Student: On this NMDAR2C subunit target, a binder has to cover a greasy patch bordered by both acids and bases. How does a 68-residue minibinder handle that?

Target: MKELGVDELIWRPFFAELEKLYREKHRAYHRLKHIGQFLDHLHKFSPSPSVAMRLAVFFHDAVYNPKSKTNEFDSWLMAKRFISAVCAAGSKQDEQAILSAVEMLIMATASHTEKRIVDSPALSQEELDLFLDCDLLILAAERRAYDRYCRQIRFEYSHISDTDFRAGRGAFLTKFIKEPVLFRTPAISSFADRKARANMARELLRC

Starting binder: NDDDEDNENDAERAIREQKEKIHMFKHDAPTLMQLLKFFGASKAEQDRVQAEHDEVLAELEAELAALQ

Backbone model:
């Protein structure tokens, strides 16, 4: 497993800020448990995930305000500041390759259904597909875990009326259910597609 | 019972909220240690962060005990 080897003077402020952000009171699903599960999934399907993929996991939800339209971009900016600080301190990592890969990974989480073609030597299409699939594996969870995820999302959007929430959630689920391909990684798709569609169809009946 | 859940008083709510806080705090540690390892933190640095985390947890548990 490849580590960054960062001086404590560099990583400590970012570690403290990530801990603070991921523990914000408005978060229920988008907390450290989600990050840990994401890493576990990534490691399971890629035994040696890249530095860029692991950075993107830790940072991709660092900024999460349900009322904001720029969460992914602001999360990317925080990751960019960290990568720049590490590389200025003499890291052996290729800064431009890591920046390019992390930007593509984090920004892709803004819309998992958008078709994206990787055109960079810094990130493979397989890596992007796996990253997005792992981010969505909660959809294929066992029924009790899926239902808890649903309650956690409802909590995060507690500022939205029940009527508006059901309409928005229903639109989201309808869009995903209509996709011919939910998971792009074959090892994931083989079990997760059917489970996720069952969960989403069941939830949609409540919307 | 559902009626008792709806009749939660301030003291009972404080206890429930503190228990939830402790639960979430305890389950954050594995992911925080994964981040430290990823940063390349030394064993000594990891032990210091773990000790800091454990100290905060002990404070949260003491606050819970004081509420009960």
């Amino acid at each position: 497993m490849k580590e960054l080897g960062v001086d404590e003077l560099i990583w400590r402020p970012f570690f403290a800020e990530l801990e603070k952000l991921y523990r914000e009171k408005h978060r229920a699903y988008h907390r450290l448990k989600h990050i840990g599960q994401f890493l576990d999934h990534l490691h399971k399907f890629s035994p040696s995930p890249s530095v860029a993929m692991r950075l993107a996991v830790f940072f991709h939800d660092a900024v999460y305000n349900p009322k904001s339209k720029t969460n992914e971009f602001d999360s990317w900016l925080m990751a960019k500041r960290f990568i720049s600080a590490v590389c200025a301190a003499g890291s052996k990592q290729d800064e431009q390759a890591i920046l390019s890969a992390v930007e593509m990974l984090i920004m892709a989480t803004a819309s998992h259904t958008e078709k994206r073609i990787v055109d960079s030597p810094a990130l493979s299409q397989e890596e992007l597909d796996l990253f997005l699939d792992c981010d969505l594996l909660i959809l294929a969870a066992e029924r009790r875990a899926y239902d808890r995820y649903c309650r956690q999302i409802r909590f995060e959007y507690s500022h939205i009326s029940d009527t508006d929430f059901r309409a928005g959630r229903g639109a989201f689920l309808t869009k995903f259910i209509k996709e011919p391909v939910l998971f792009r990684t074959p090892a994931i798709s083989s079990f997760a597609d059917r489970k996720a569609r069952a969960n989403m169809a069941r939830e949609l009946l409540r919307c | 019972n559902d009626d008792d859940e709806d009749n939660e008083n301030d003291a009972e709510r404080a206890i429930r909220e503190q228990k939830e806080k402790i639960h979430m705090f305890k389950h954050d540690a594995p992911t925080l240690m994964q981040l430290l390892k990823f940063f390349g933190a030394s064993k000594a640095e990891q032990d210091r962060v773990q000790a800091e985390h454990d100290e905060v947890l002990a404070e949260l548990e003491a606050e819970l005990a004081a509420l009960q």

Tutor: All structures and binding effects here are computed, not measured. The binder's second helix lays Leu32, Leu35, Leu36, Phe38 and Phe39 across a patch that includes target Trp11, Phe15 and Phe58. Its third helix passes target Glu8.

Student: Is the first change, K37Y, favourable or unfavourable?

Tutor: Neither; it is predicted to be neutral. On helix 2, Lys37 only grazes target Glu3, while tyrosine rests against target Met1. That peripheral contact apparently adds little, so the starting design remains the current lead.

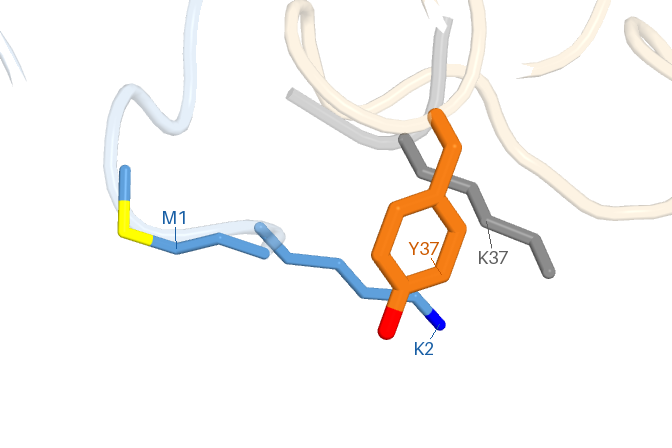
K37Y near target Met1 and Lys2, with the old side chain gray, the new one orange and target residues blue. Here and below, any dashes link polar atoms that lie close in one sampled model; a bond that most other predictions lack is treated as absent in the text.

Student: Quick check on D28K: gain, loss or wash?

Tutor: A large predicted loss. Asp28, on helix 2, pairs with target Arg23 and touches target Leu32. The variant has no reliable placement, but a lysine facing arginine would plausibly be repelled.

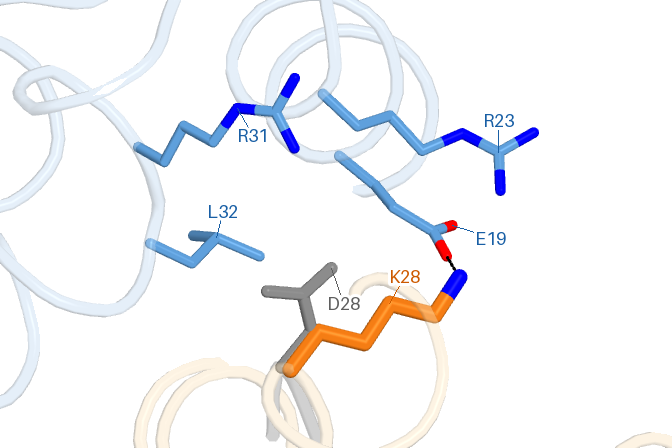
D28K with target Glu19, Arg23, Arg31 and Leu32.

Student: Is L35E+F39S likely to gain or lose affinity?

Tutor: Likely to lose a great deal, with no dependable binding mode predicted. Leu35 nestles against target Phe15, Leu18 and Phe58, and Phe39 against target Trp11, Phe15 and Phe82. Polar replacements probably cover that oily surface poorly, though this step cannot separate their effects.

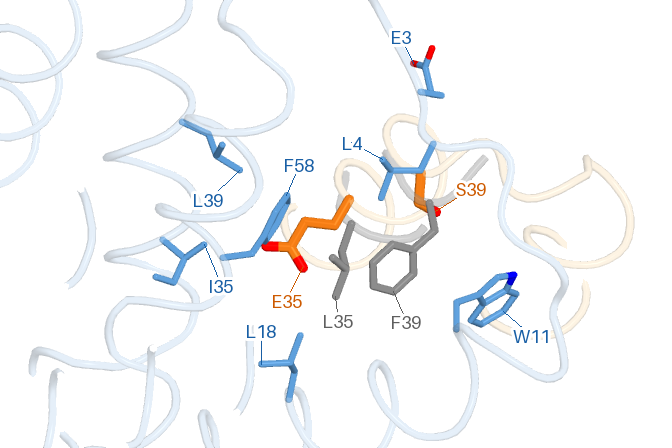
L35E+F39S laid onto the earlier pose, near target Trp11, Leu18 and Phe58.

Student: Does E45S help or hurt?

Tutor: It helps in the prediction and becomes the current lead. On helix 3, Glu45 sits near target Glu8, acid against acid. Serine hydrogen-bonds to that glutamate and still touches target Trp11, apparently turning repulsion into attraction.

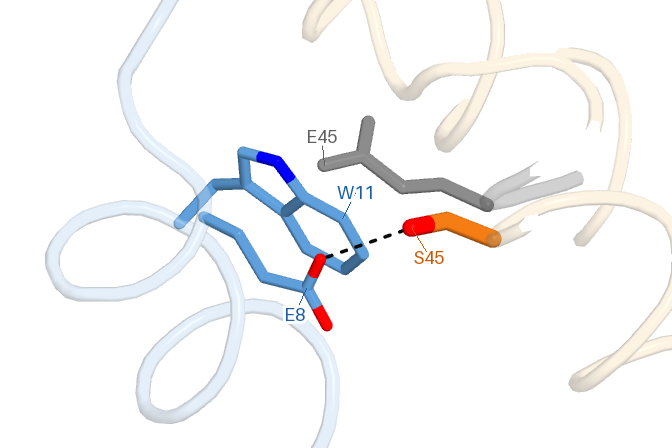
E45S beside target Glu8 and Trp11.

Student: E20D+P30R: gain, loss or wash?

Tutor: A predicted gain, and both helix 2 changes carry forward. Pro30 has no stable partner, whereas Arg30 forms a salt bridge with target Asp40. That may outweigh lost contacts, including the binder's Asp28 bridge to target Arg23. Removing proline could also steady the helix. Position 20 makes no lasting contact either way, but its contribution isn't isolated.

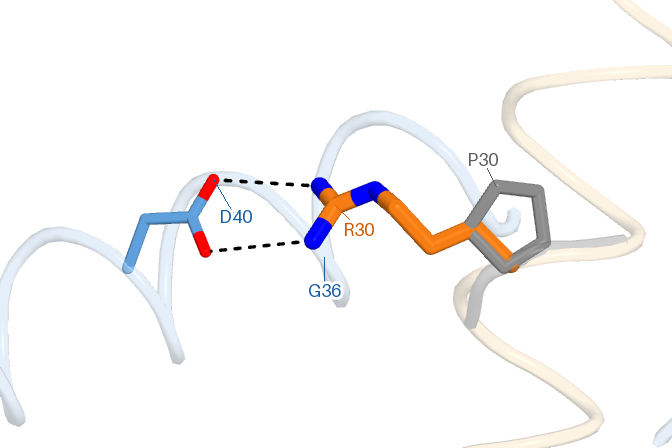
P30R beside target Gly36 and Asp40.

Student: Which way should affinity move with M24Q+F25M+E52R+V56E?

Tutor: It is expected to rise, so all four join the current lead. Gln24 adds a hydrogen bond to target Arg31, which methionine only leans on. Position 25 still just brushes target Arg23. On helix 3, two previously unengaged positions find salt bridges: Arg52 with target Glu19, despite nearby target Arg23, and Glu56 with that arginine. The binder also regains its Asp28 bridge, while Val49 meets target Phe15 and His53 hydrogen-bonds to target Glu19. Charge matching seems helpful, but credit belongs to the group.

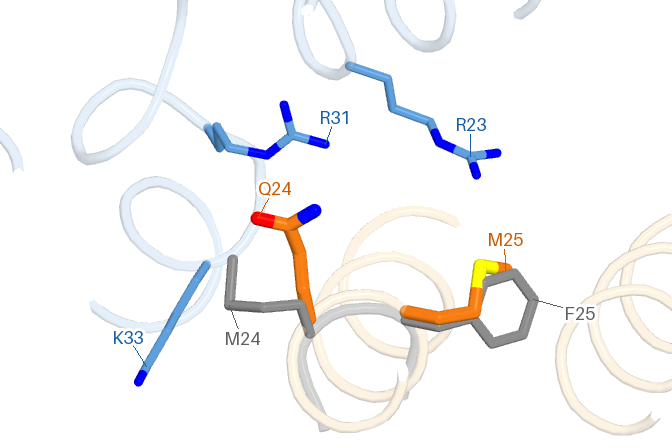
M24Q+F25M with target Arg23, Arg31 and Lys33.

Student: Is H27F+L36Y favourable or unfavourable?

Tutor: Strongly unfavourable, as modelled. Position 27 keeps touching target Lys33. Tyr36 retains leucine's contacts with target Trp11 and Phe15 and hydrogen-bonds to target Arg12. However, the binder loses its Asp28 bridge to target Arg23 and backbone bonds to target Leu4 and Gly5, while gaining one to target Trp11. The added bulk may shift the helix.

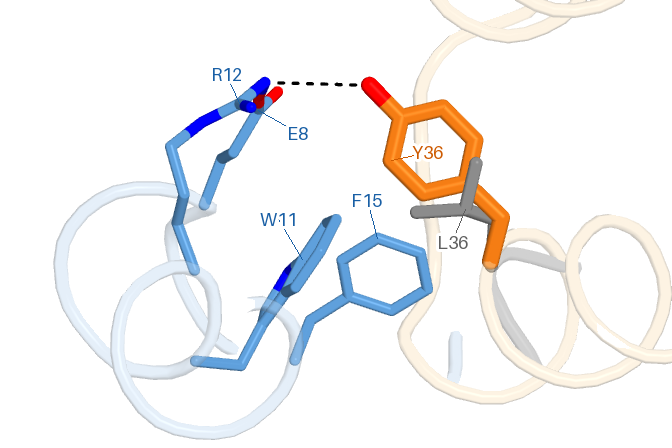
L36Y among target Glu8, Trp11, Arg12 and Phe15.

Student: Gain, loss or wash for H27Y+L32M+V49P+E56K?

Tutor: A large computed loss. Tyr27 reaches beyond target Lys33 to hydrogen-bond with target Asp40, and Met32 keeps leucine's partners. But Pro49 gives up target Phe15, and Lys56 loses the bridge to target Arg23. Proline may also distort helix 3.

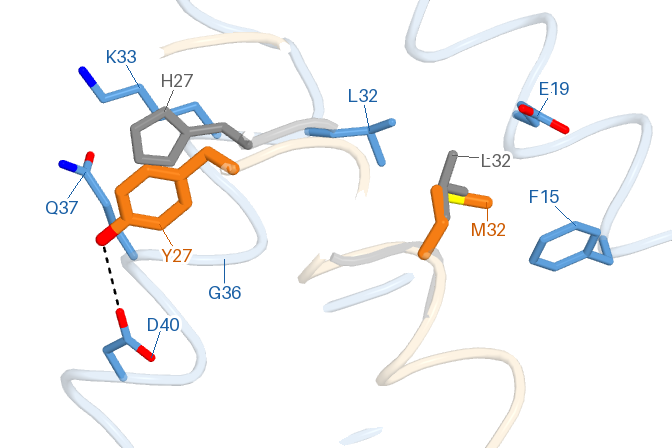
H27Y+L32M with target Phe15, Glu19, Lys33 and Asp40.

Student: Would E5F gain or lose affinity?

Tutor: Probably neither; predicted affinity holds, and the current lead stays. Neither side chain at this helix 1 position steadily touches the target.

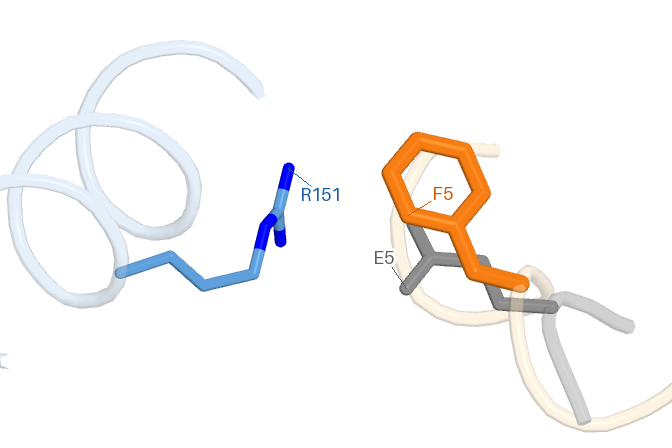
E5F with target Arg151.

Student: Does D28W+F39I help or hurt?

Tutor: It hurts badly in the prediction. Trp28 touches target Arg23 but cannot reproduce aspartate's bridges to target Arg23 and Arg31. Ile39 keeps its backbone bonds yet loses target Phe15 and Phe82, suggesting it lacks the ring's reach. Either change could dominate.

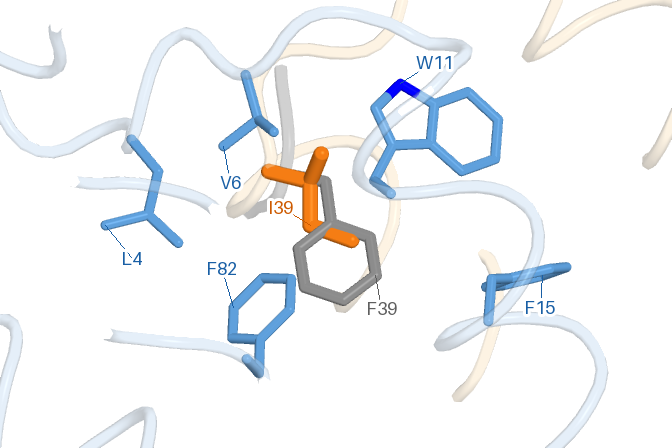
F39I among target Val6, Trp11, Phe15 and Phe82.

Student: Quick check on A41R+S45G?

Tutor: A large predicted loss. In the binder's loop, Ala41 lies against target Trp11; arginine instead pairs with target Glu3. Gly45 loses serine's contacts with target Glu8 and Trp11. New salt bridges, here and elsewhere, apparently cannot compensate, and glycine may loosen the helix.

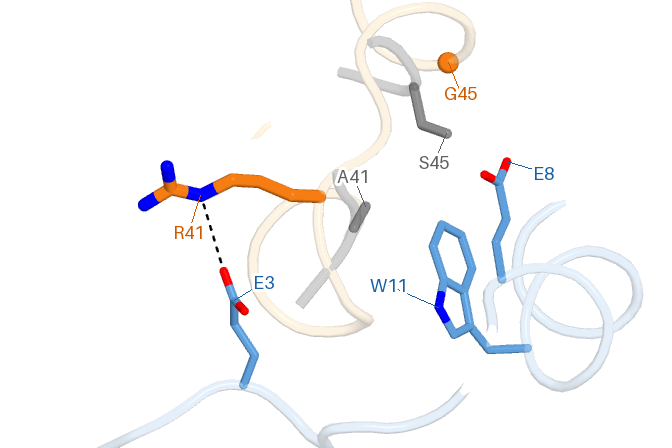
A41R+S45G with target Glu3, Glu8 and Trp11.

Student: Is N1R+M25I+L32E+R52H likely to gain or lose affinity?

Tutor: Likely to lose it, by the prediction. Binder positions 1 and 25 contribute little contact before or after. Glu32 keeps leucine's neighbours and bridges to target Arg23, but brings its charge close to target Glu19. Meanwhile, binder residues 52 and 53 both release that glutamate, which may be left poorly matched.

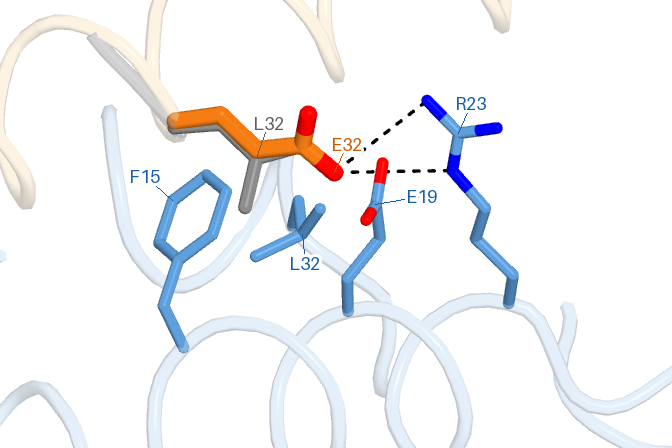
L32E among target Phe15, Glu19, Arg23 and Leu32.

Student: Is T31F+R52H favourable or unfavourable?

Tutor: Predicted to be very unfavourable. On helix 2, Thr31 hydrogen-bonds to the backbone of target Leu32 and fits against target Ile35 and Gly36. Phenylalanine loses the bond and the isoleucine contact, and may be too large. His52 again lacks the bridge to target Glu19, so neither change is isolated.

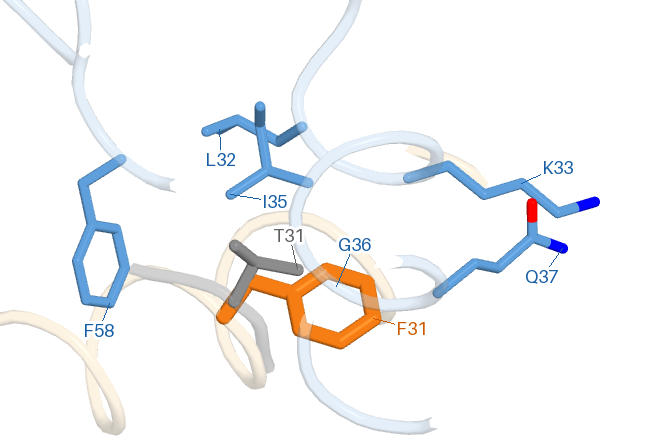
T31F with target Leu32, Lys33, Ile35 and Gly36.

Student: R30I+L36M: gain, loss or wash?

Tutor: A modelled loss. Ile30 cannot bridge to target Asp40, and binder Asp28 parts from target Arg23. Met36 still meets target Trp11 and Phe15, so the missing charge pairs are a plausible cause, though methionine may also fit less well.

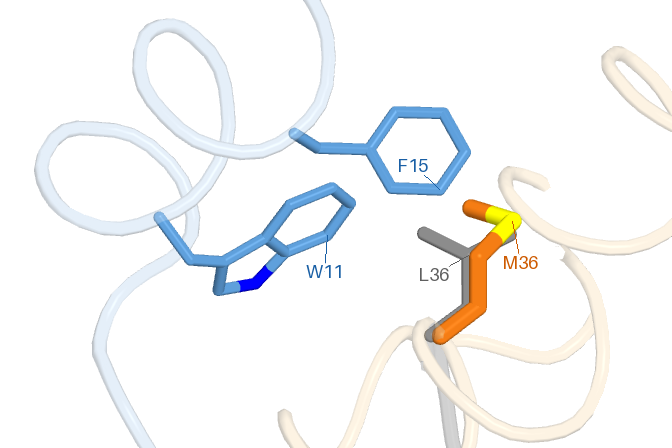
L36M beside target Trp11 and Phe15.

Student: Should E5R raise or lower affinity?

Tutor: Neither, as predicted, so it isn't kept. Glu5 has no regular partner; arginine approaches target Arg151, with little apparent cost from the like charges.

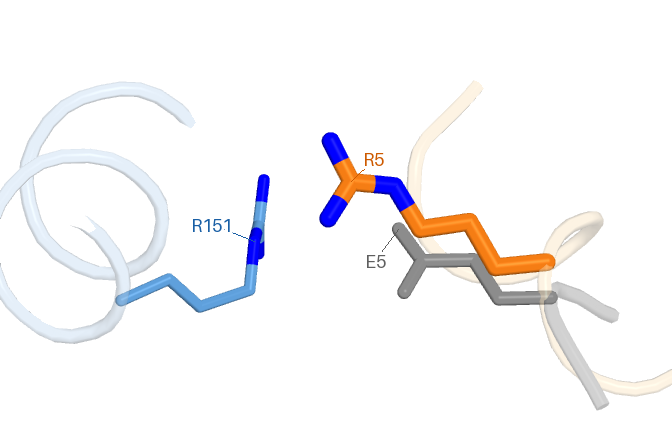
E5R with target Arg151.

Student: Does H23M+L35Y+F39E+S45K help or hurt?

Tutor: It is predicted to hurt greatly, leaving no trustworthy pose from which to read contacts. His23 only skims target Lys33. By inference, Tyr35 crowds leucine's niche, Glu39 puts charge among aromatic rings, and Lys45 disrupts serine's fit, but their shares are unknown.

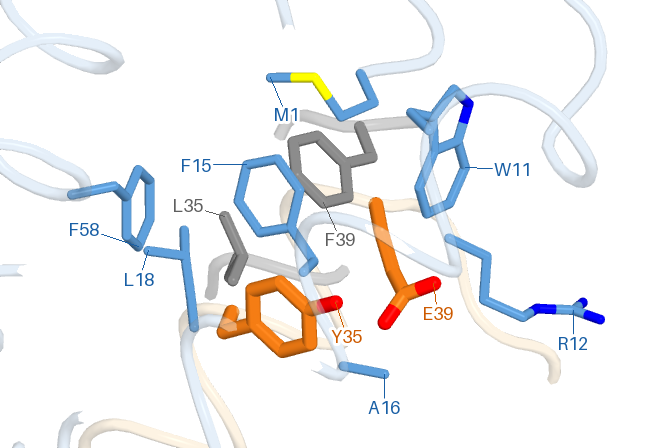
L35Y+F39E with target Trp11, Phe15, Leu18 and Phe58.

Student: Which design comes out best overall?

Tutor: The one carrying E20D+M24Q+F25M+P30R+E45S+E52R+V56E, predicted to bind far better than the start: NDDDEDNENDAERAIREQKDKIHQMKHDARTLMQLLKFFGASKASQDRVQARHDEELAELEAELAALQ

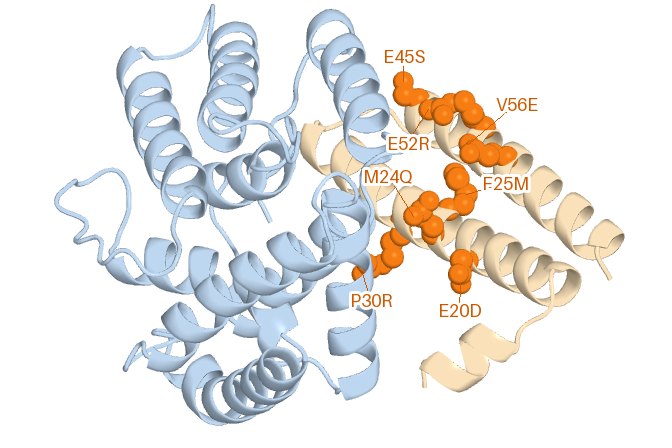
The final complex, with the target pale blue, the binder pale orange and side chains that differ from the start as orange spheres.

Student: So what does this target want from a binder?

Tutor: The predictions favour a hydrophobic centre of binder Leu32, Leu35, Leu36, Phe38 and Phe39, with the phenylalanines' backbones bonded to the target's Leu4 to Val6 loop. Compact binder residues flank it: Thr31, Ala41, Ser45 and Val49.

Around the rim, they favour complementary partners: Asp28 and Glu56 for target Arg23, Gln24 and Asp28 for target Arg31, Arg30 for target Asp40, and Arg52 for target Glu19.

They disfavour an acid at binder position 45 and lysine at 28. Combined changes also argue, less directly, against charge in the centre, bulky rings at 31 or 36, and proline or glycine in helix 3.